Biochemist: The target is a DUF3846 domain-containing protein: MKGVVVTTNHEVRVEDFSDPLYKTVGSAVGGYIEHVHPMRLARPLCMIVNEEGRLLDLPLNHIGSFFYGTDQHGEPIVGNIVVMKDGYRNGEPDIVGLDDSEVERVKYTISTLMSMMNLQPKGDNT

The starting nanobody, numbered sequentially along its chain, is: EVQLVESGGGLVQAGGSLRLSCVASGITINDFGMAWYRQPPGNERDWVATIFFDKTYYADSVKGRFTVSRDNAKNTLYLQMNSLEPEDTATYYCWDSFRNIWGQGTLVTVSS

Predicted complex (target, then binder):
């Protein structure tokens, strides 16, 4: 199942997550996962974050915070985020992967947002 | 003066059809996710449909009956509603996700 990872260093990568997602997506966000429906990310797209990110003192995620709407309600997103999709697995509501065209469109959206916010991958020292 | 203005609501009998329009002004609609929501009387606002680039998504309750589309030349989002049921009675809202902007809504009443 594919998701788009956005790091706190403003890096964007596509990752193919195998089951169980709590382990594989958990590894990408650095702990226990929390499923959120952020203010600026249209359903069925969803965002997965580290459930304990503030307890672990993780750095701010500017892209995650924009999607969540931190500027309107003050609750920041910290740590890496993963963009995936709501769907059904075994007849039950669950997180599902993005198809290849959804991946490309999500990446384009995030790239445009980073450009608008003047964010660049960390390690650009010049 | 950024606005989304919905129109096309009204009274229709069960089994009928309506087409809702959402005209944007002060902004150009884009690919980054626009949606229709509805608020039934006395209830919370529920997601109905999303258009994201060329992708369309629907709530289970409306799949196969409703179609979301976009006409960029007219700066307009559409919702085609077919096979309407009394449970579709609601105020329908247009939403621009990237800007978090809502329209004022248009009332749809479906009589049995």
């Amino acid at each position: 199942m594919k998701g788009v990872v956005v790091t706190t260093n403003h890096e964007v990568r596509v990752e193919d997550f195998s089951d169980p997602l709590y382990k594989t997506v958990g590894s990408a966000v650095g702990g226990y996962i929390e499923h959120v429906h952020p203010m600026r990310l249209a359903r069925p797209l969803c965002m997965i974050v580290n459930e304990e990110g503030r307890l672990l003192d993780l750095p701010l995620n500017h892209i995650g915070s924009f999607f969540y709407g931190t500027d309107q309600h003050g609750e920041p997103i910290v740590g890496n985020i993963v963009v995936m999709k709501d769907g059904y697995r075994n007849g039950e509501p669950d997180i599902v992967g993005l198809d290849d065209s959804e991946v490309e469109r999500v990446k384009y959206t995030i790239s445009t947002l980073m450009s608008m916010m003047n964010l660049q991958p960390k390690g650009d020292n010049t | 003066e950024v606005q989304l203005v919905e129109s096309g609501g009204g009274l229709v009998q069960a089994g009928g059809s309506l087409r809702l329009s959402c005209v944007a002004s002060g902004i150009t609609i884009n690919d980054f996710g626009m949606a229709w929501y509805r608020q039934p009387p006395g209830n919370e606002r529920d997601w109905v449909a999303t258009i994201f680039f060329d992708k369309t998504y629907y709530a289970d309750s409306v799949k196969g009956r409703f179609t979301v589309s976009r006409d960029n030349a007219k700066n307009t989002l559409y919702l085609q509603m077919n096979s309407l049921e009394p449970e579709d009675t609601a105020t329908y809202y247009c939403w621009d996700s990237f800007r978090n902007i809502w329209g004022q809504g248009t009332l749809v009443t479906v009589s049995s």

Structural biologist: Every structure and binding outcome here is predicted by computation, and none is measured.

Biochemist: What does the first step, S97D in the binder's CDR3, do?

Structural biologist: Predicted binding is greatly reduced. Binder Ser97 rests against target Ala42, while the aspartate variant has no reliable placement. A charge may be hard to accommodate beside that small nonpolar side chain. The starting design remains the incumbent, the best so far.

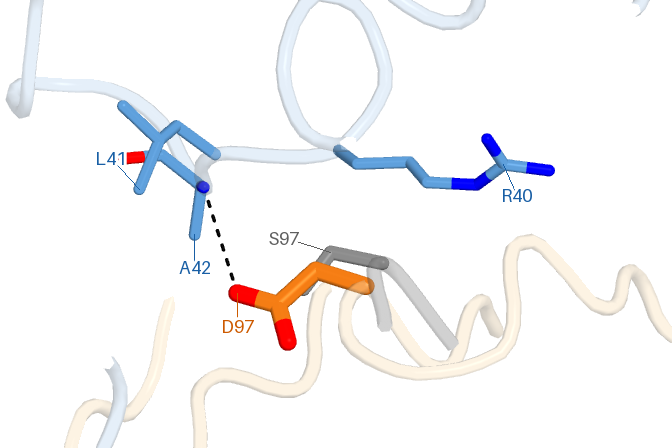
S97D near target Arg40, Leu41 and Ala42, with the old side chain gray, the new one orange and target residues blue. In every panel, a dashed line is a polar contact in that particular model; the text goes by what most predictions agree on, which may be fewer bonds.

Biochemist: And F52M, in CDR2?

Structural biologist: The modelled interaction gets much weaker. Binder Phe52 lies against target Leu45, Arg105 and Val106. Methionine misses Val106, and binder Lys55 and Asn100 lose hydrogen bonds elsewhere. A flexible chain probably fills this largely hydrophobic patch less well than a flat ring.

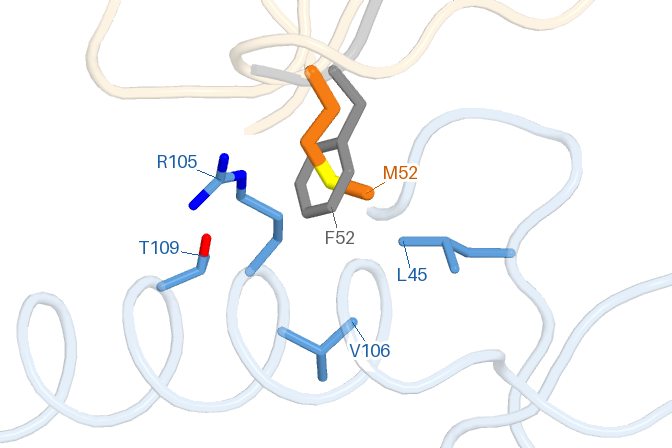
F52M beside target Leu45, Arg105, Val106 and Thr109.

Biochemist: What about D31P with K55T?

Structural biologist: The predicted effect is negative. In CDR2, binder Lys55 forms a salt bridge with target Asp99, hydrogen-bonds to Ser101 and touches Glu102. Threonine trades these for a hydrogen bond to target Arg105. Position 31 in CDR1 makes no lasting contact either way, but proline could alter the loop, so either mutation may be responsible.

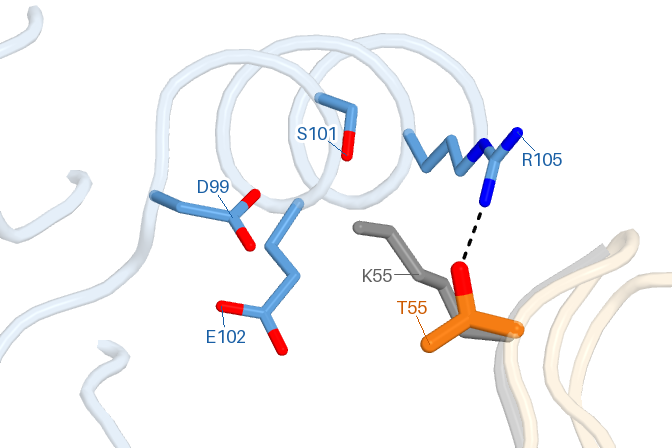
K55T among target Asp99, Ser101, Glu102 and Arg105.

Biochemist: How does F98Y fare in CDR3?

Structural biologist: It is far inferior by the score. Binder Phe98 meets target Phe66, Thr109, Leu113 and Met116. Tyrosine loses Thr109, and binder Phe32 comes away from target Tyr108 and Thr112. The added hydroxyl may be poorly suited to such greasy surroundings.

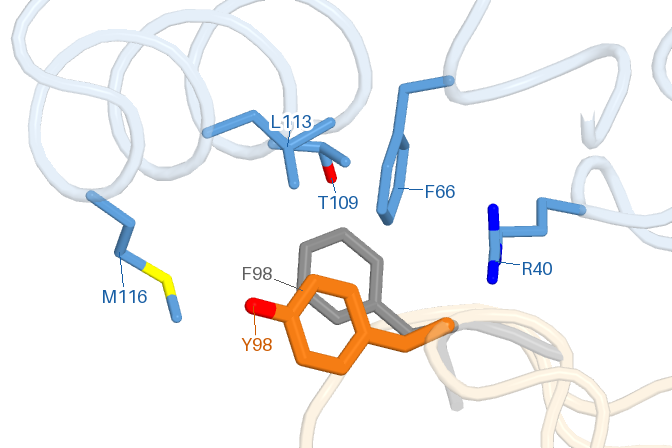
F98Y with target Phe66, Thr109, Leu113 and Met116.

Biochemist: What happens with N30S, in CDR1?

Structural biologist: Predicted binding is improved, and this becomes the incumbent. Neither asparagine nor serine holds a steady contact with the target, so the contacts do not explain the gain.

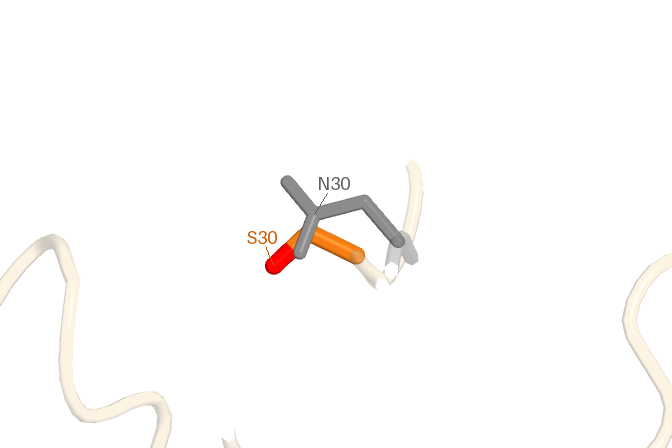
N30S, with no target residue close enough to be drawn.

Biochemist: On that background, what do Y57D and S97R do?

Structural biologist: They sharply reduce predicted binding, and the complex can no longer be modelled with confidence. In the incumbent, CDR2's Tyr57 leans on target Pro44 and Glu102, hydrogen-bonding to the latter. Aspartate could repel that glutamate, while arginine could crowd the spot where binder Ser97 meets target Ala42. This step cannot separate the two.

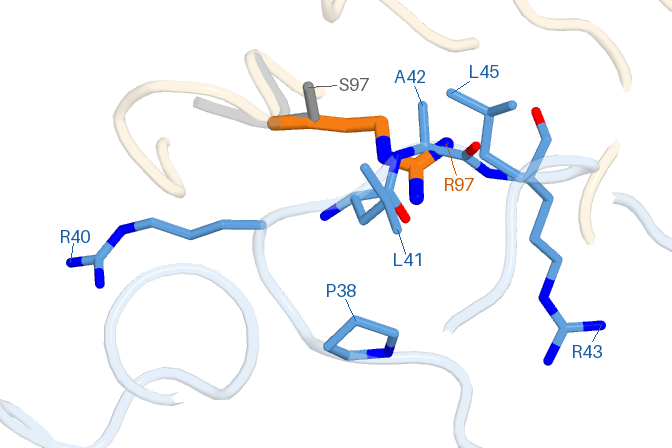
S97R, laid onto the earlier design's pose, near target Arg40, Leu41, Ala42 and Arg43.

Biochemist: And F53L together with R99N?

Structural biologist: The predicted effect is strongly negative, with no dependable binding geometry. Binder Phe53 in CDR2 normally sits against target Arg105 and Tyr108, whereas Arg99 in CDR3 only grazes target Arg40. Losing the ring is a plausible cause, though neither mutation is isolated.

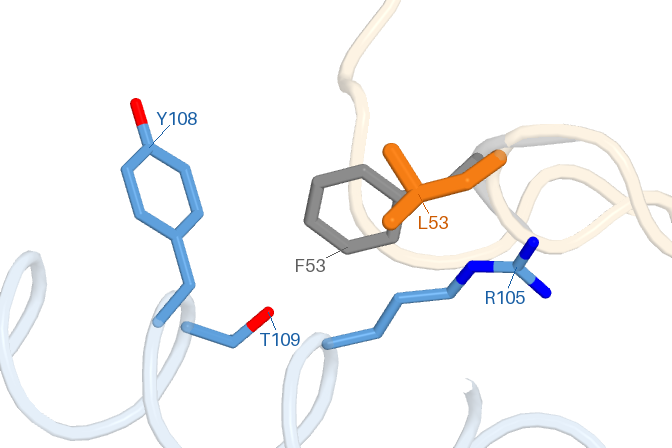
F53L beside target Arg105, Tyr108 and Thr109.

Biochemist: What comes of pairing F98T and N100W in CDR3?

Structural biologist: The modelled interaction gets weaker, and the binder shifts. In the incumbent, Phe98 contacts target Phe66 and Met116, and its backbone hydrogen-bonds to Arg40. Threonine merely brushes target Thr109 and Thr112.

Binder Asn100 touches target Met39 and hydrogen-bonds to Gln72. Tryptophan instead bonds to the target's Arg40 backbone and covers Phe66, Thr109, Leu113 and Met116, apparently taking over the vacated patch. New hydrogen bonds form elsewhere, but binder Phe32 and Phe52 lose some packing.

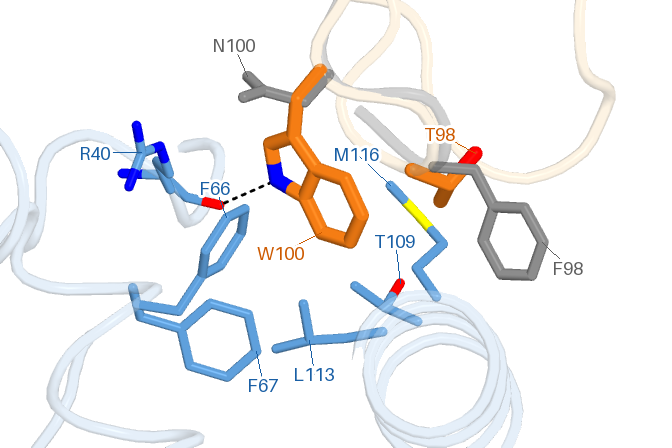
N100W and F98T, with the old binder laid onto the new pose, near target Arg40, Phe66, Leu113 and Met116.

Biochemist: How about G33F with F98W?

Structural biologist: That pair is far inferior by the score. Binder Gly33 in CDR1 scarcely reaches target Ala42, while phenylalanine presses on Leu41. Binder Trp98 gains target Thr109 and Leu113 but loses Phe66. Binder Phe32, Asp60 and Ser97 also lose contacts, suggesting that added bulk disturbs the fit.

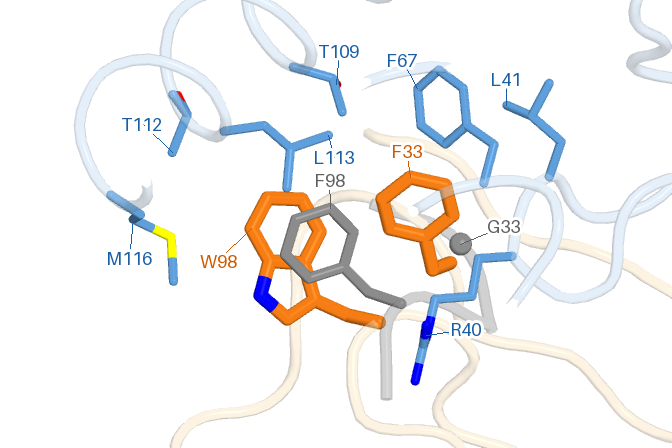
F98W and G33F with target Arg40, Leu41, Thr109, Leu113 and Met116.

Biochemist: What does K55A do?

Structural biologist: Predicted binding is essentially unchanged, and the incumbent stays. Alanine gives up lysine's contacts with target Asp99, Ser101 and Glu102 and only skims Arg105. The salt bridge therefore looks dispensable, perhaps because water competes for those charges. The earlier loss with D31P and K55T may reflect the proline or the threonine itself.

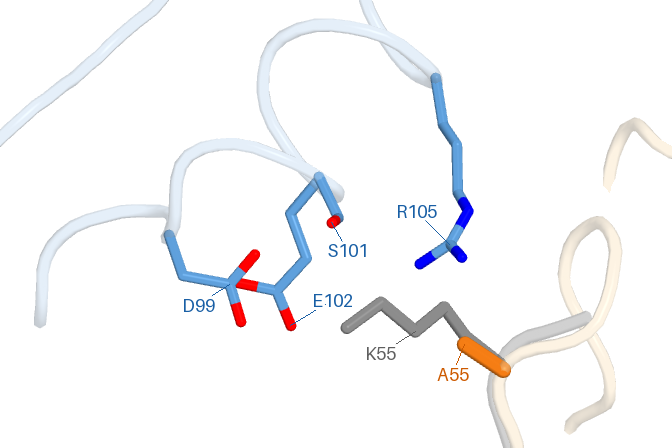
K55A near target Asp99, Ser101, Glu102 and Arg105.

Biochemist: And F98W alone?

Structural biologist: The predicted effect is about neutral, so it is not kept. Tryptophan preserves the contacts with target Arg40, Phe66 and Met116 and adds Thr109 and Leu113, without evident benefit. This points to G33F, alone or in combination, as the problem in the earlier pair.

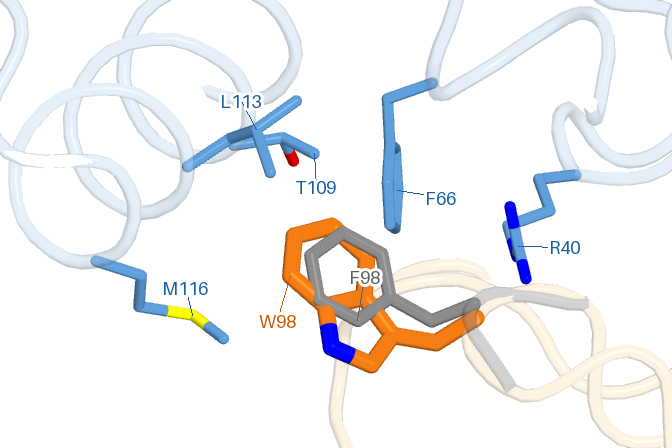
F98W beside target Arg40, Phe66, Thr109, Leu113 and Met116.

Biochemist: How does S97W compare with the incumbent?

Structural biologist: It is inferior by the score. Tryptophan extends serine's contact with target Ala42 to Arg40 and Leu41, but neighboring binder Phe98 loses its hold on target Arg40 and Phe66. A large residue here seems to displace its neighbor.

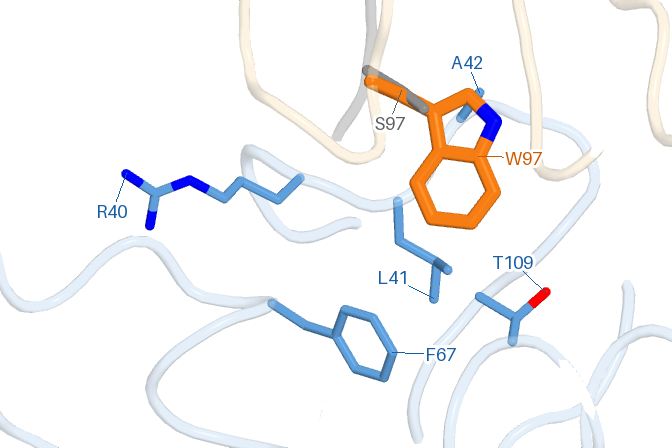
S97W next to target Arg40, Leu41 and Ala42.

Biochemist: What about F52I?

Structural biologist: Predicted binding is reduced severely, and no trustworthy arrangement emerges. Isoleucine is hydrophobic, but its branched shape probably cannot reproduce the ring's fit against target Leu45, Arg105 and Val106. As with methionine, being nonpolar appears insufficient.

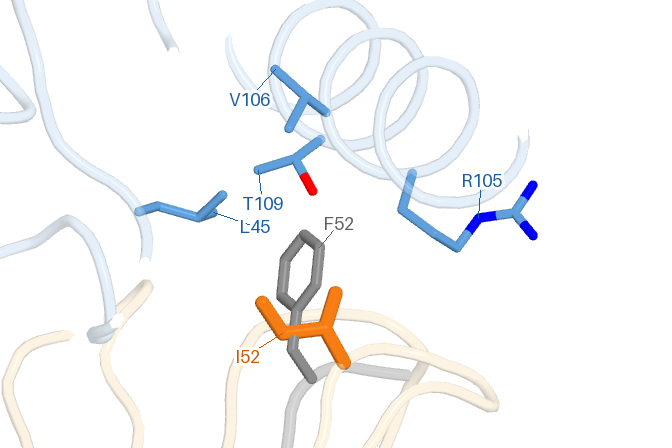
F52I with target Leu45, Arg105, Val106 and Thr109.

Biochemist: And the step combining F32P and D54I?

Structural biologist: The modelled interaction becomes far weaker, leaving the binder's position uncertain. The pair removes both the CDR1 ring that lies on target Tyr108, Thr109 and Thr112 and the CDR2 salt bridge to target Arg105. Either loss could matter, as could proline's constraint on the backbone.

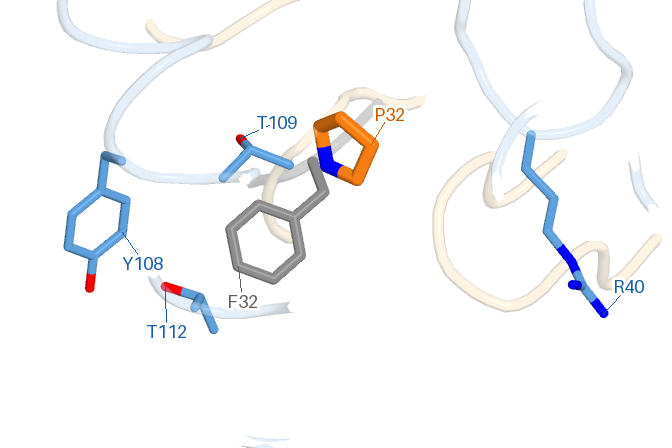
F32P near target Tyr108, Thr109 and Thr112.

Biochemist: What is the result of Y57M?

Structural biologist: It has a large negative predicted effect, with no convincing placement on the target. Methionine lacks both the ring and the hydroxyl of binder Tyr57, so the combination of packing against target Pro44 and hydrogen bonding to Glu102 is probably important.

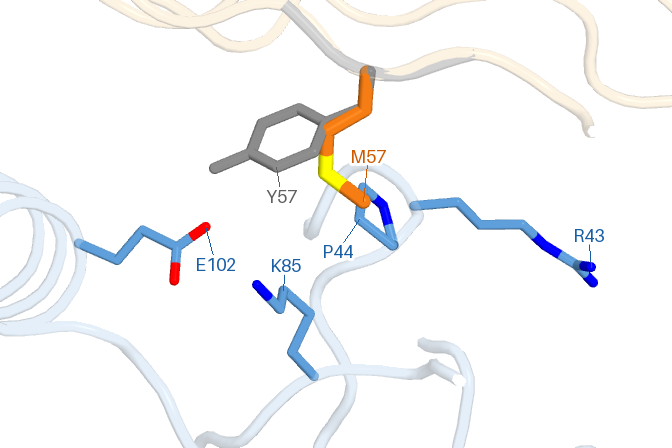
Y57M, laid onto the earlier design's pose, near target Arg43, Pro44, Lys85 and Glu102.

Biochemist: How do D54E and F98Y fare together?

Structural biologist: Predicted binding is reduced. Binder Glu54 retains aspartate's salt bridge to target Arg105 and adds a hydrogen bond to Ser101, while binder Lys55 loses its own bond to that serine. Binder Tyr98 gains target Leu113 but drops the backbone bond to Arg40. Given its earlier showing alone, tyrosine is the likelier cause.

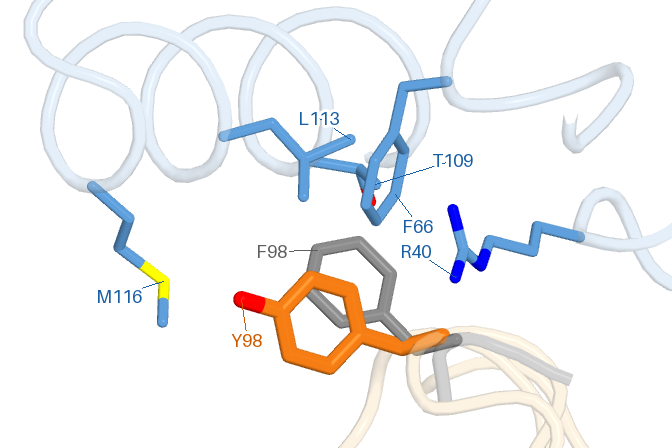
F98Y among target Arg40, Phe66, Leu113 and Met116.

Biochemist: And F98I?

Structural biologist: The modelled interaction gets stronger, so F98I joins N30S in the incumbent. Isoleucine keeps the backbone bond to target Arg40 and the contact with Phe66, and meets Leu113 in place of Met116. Binder Trp95 loses touch with target Met39. A compact hydrophobic side chain may simply fit this helical surface better than a ring.

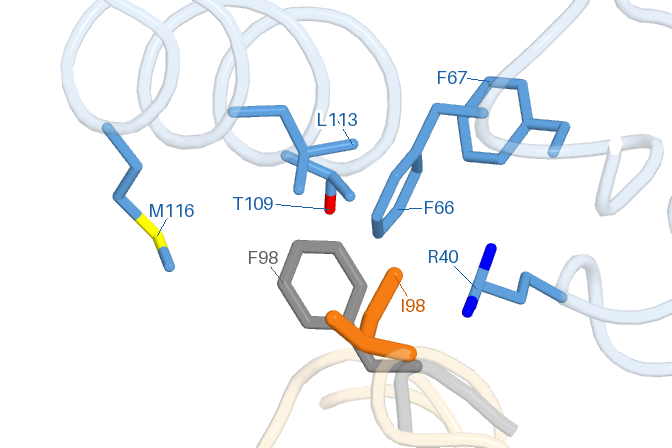
F98I beside target Arg40, Phe66, Leu113 and Met116.

Biochemist: What follows from T56P with W95Y?

Structural biologist: The predicted effect is positive, and both enter the incumbent. In CDR3, Trp95 rests on target Ala42, whereas tyrosine lies against Met39 and hydrogen-bonds to its backbone. Position 56 in CDR2 has no stable target contact before or after.

Binder Lys55 gains a salt bridge to target Glu102, and binder Ser97 and Asn100 settle against target Arg40, although Ile98's bond to that arginine disappears. Tyrosine's new bond may help, or proline may stiffen its loop, but neither can take sole credit.

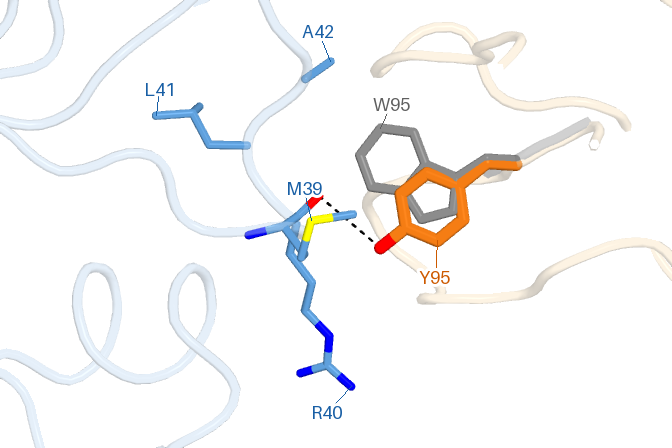
W95Y with target Met39, Arg40, Leu41 and Ala42.

Biochemist: What about F52W with Y95W?

Structural biologist: Predicted binding is greatly reduced. Binder Trp52 keeps phenylalanine's partners and adds target Glu102. Restoring binder Trp95 regains target Ala42 but forfeits the Met39 backbone bond, and binder Ser97 and Asn100 leave target Arg40. The larger ring at 52 may fit poorly, though the reversion could contribute too.

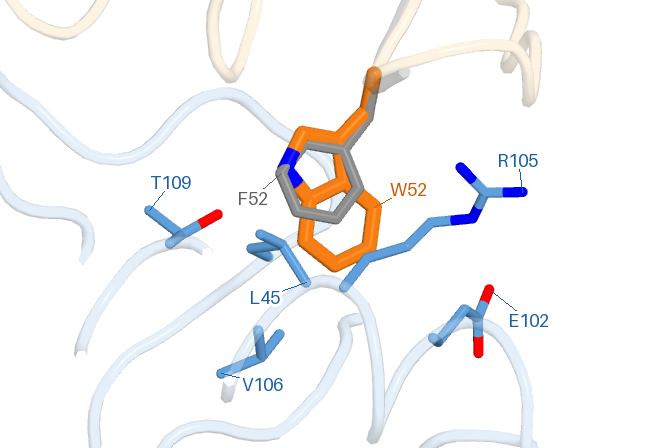
F52W near target Leu45, Glu102, Arg105 and Val106.

Biochemist: Which design is best overall?

Structural biologist: The one carrying N30S, T56P, W95Y and F98I. Its predicted binding is much improved over the start, and its interface is modelled with confidence. Its sequence is: EVQLVESGGGLVQAGGSLRLSCVASGITISDFGMAWYRQPPGNERDWVATIFFDKPYYADSVKGRFTVSRDNAKNTLYLQMNSLEPEDTATYYCYDSIRNIWGQGTLVTVSS

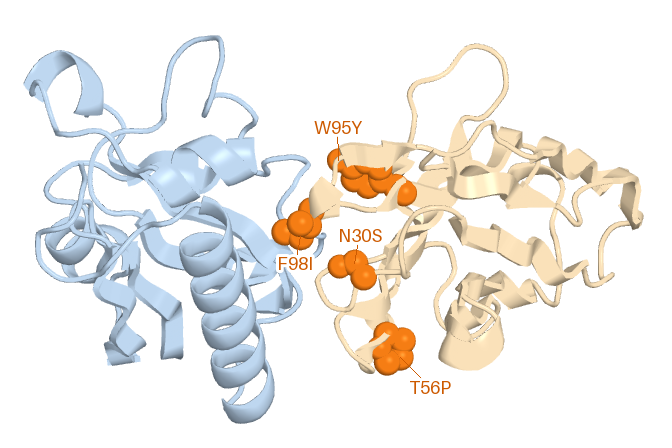
The whole final complex, with the target pale blue, the binder pale orange and the side chains that differ from the start as orange spheres.

Biochemist: So what does this target want from a binder?

Structural biologist: The predictions most clearly favor two aromatic residues in CDR2: Phe52 against target Leu45, Arg105 and Val106, and Tyr57 against target Pro44 and Glu102. In CDR3, they favor a small, neutral serine at 97 beside target Ala42 and a hydrophobic residue at 98, with isoleucine the best of those tried against target Phe66 and Leu113.

Binder Tyr95, bonded to the target's Met39 backbone, is favored together with Pro56, and Ser30 helps for reasons the contacts leave open. The binder's Phe32 and Phe53 rings and Asp54's salt bridge to target Arg105 look worth keeping, though that evidence comes only from paired mutations. Binder Lys55 appears optional.

The predictions argue against methionine or isoleucine at binder position 52, methionine at 57, charge or bulk at 97, tyrosine at 98 and probably bulk at 33. Larger side chains often add contacts without improving predicted binding, so the favored residue is one that fits its patch and leaves its neighbors well seated.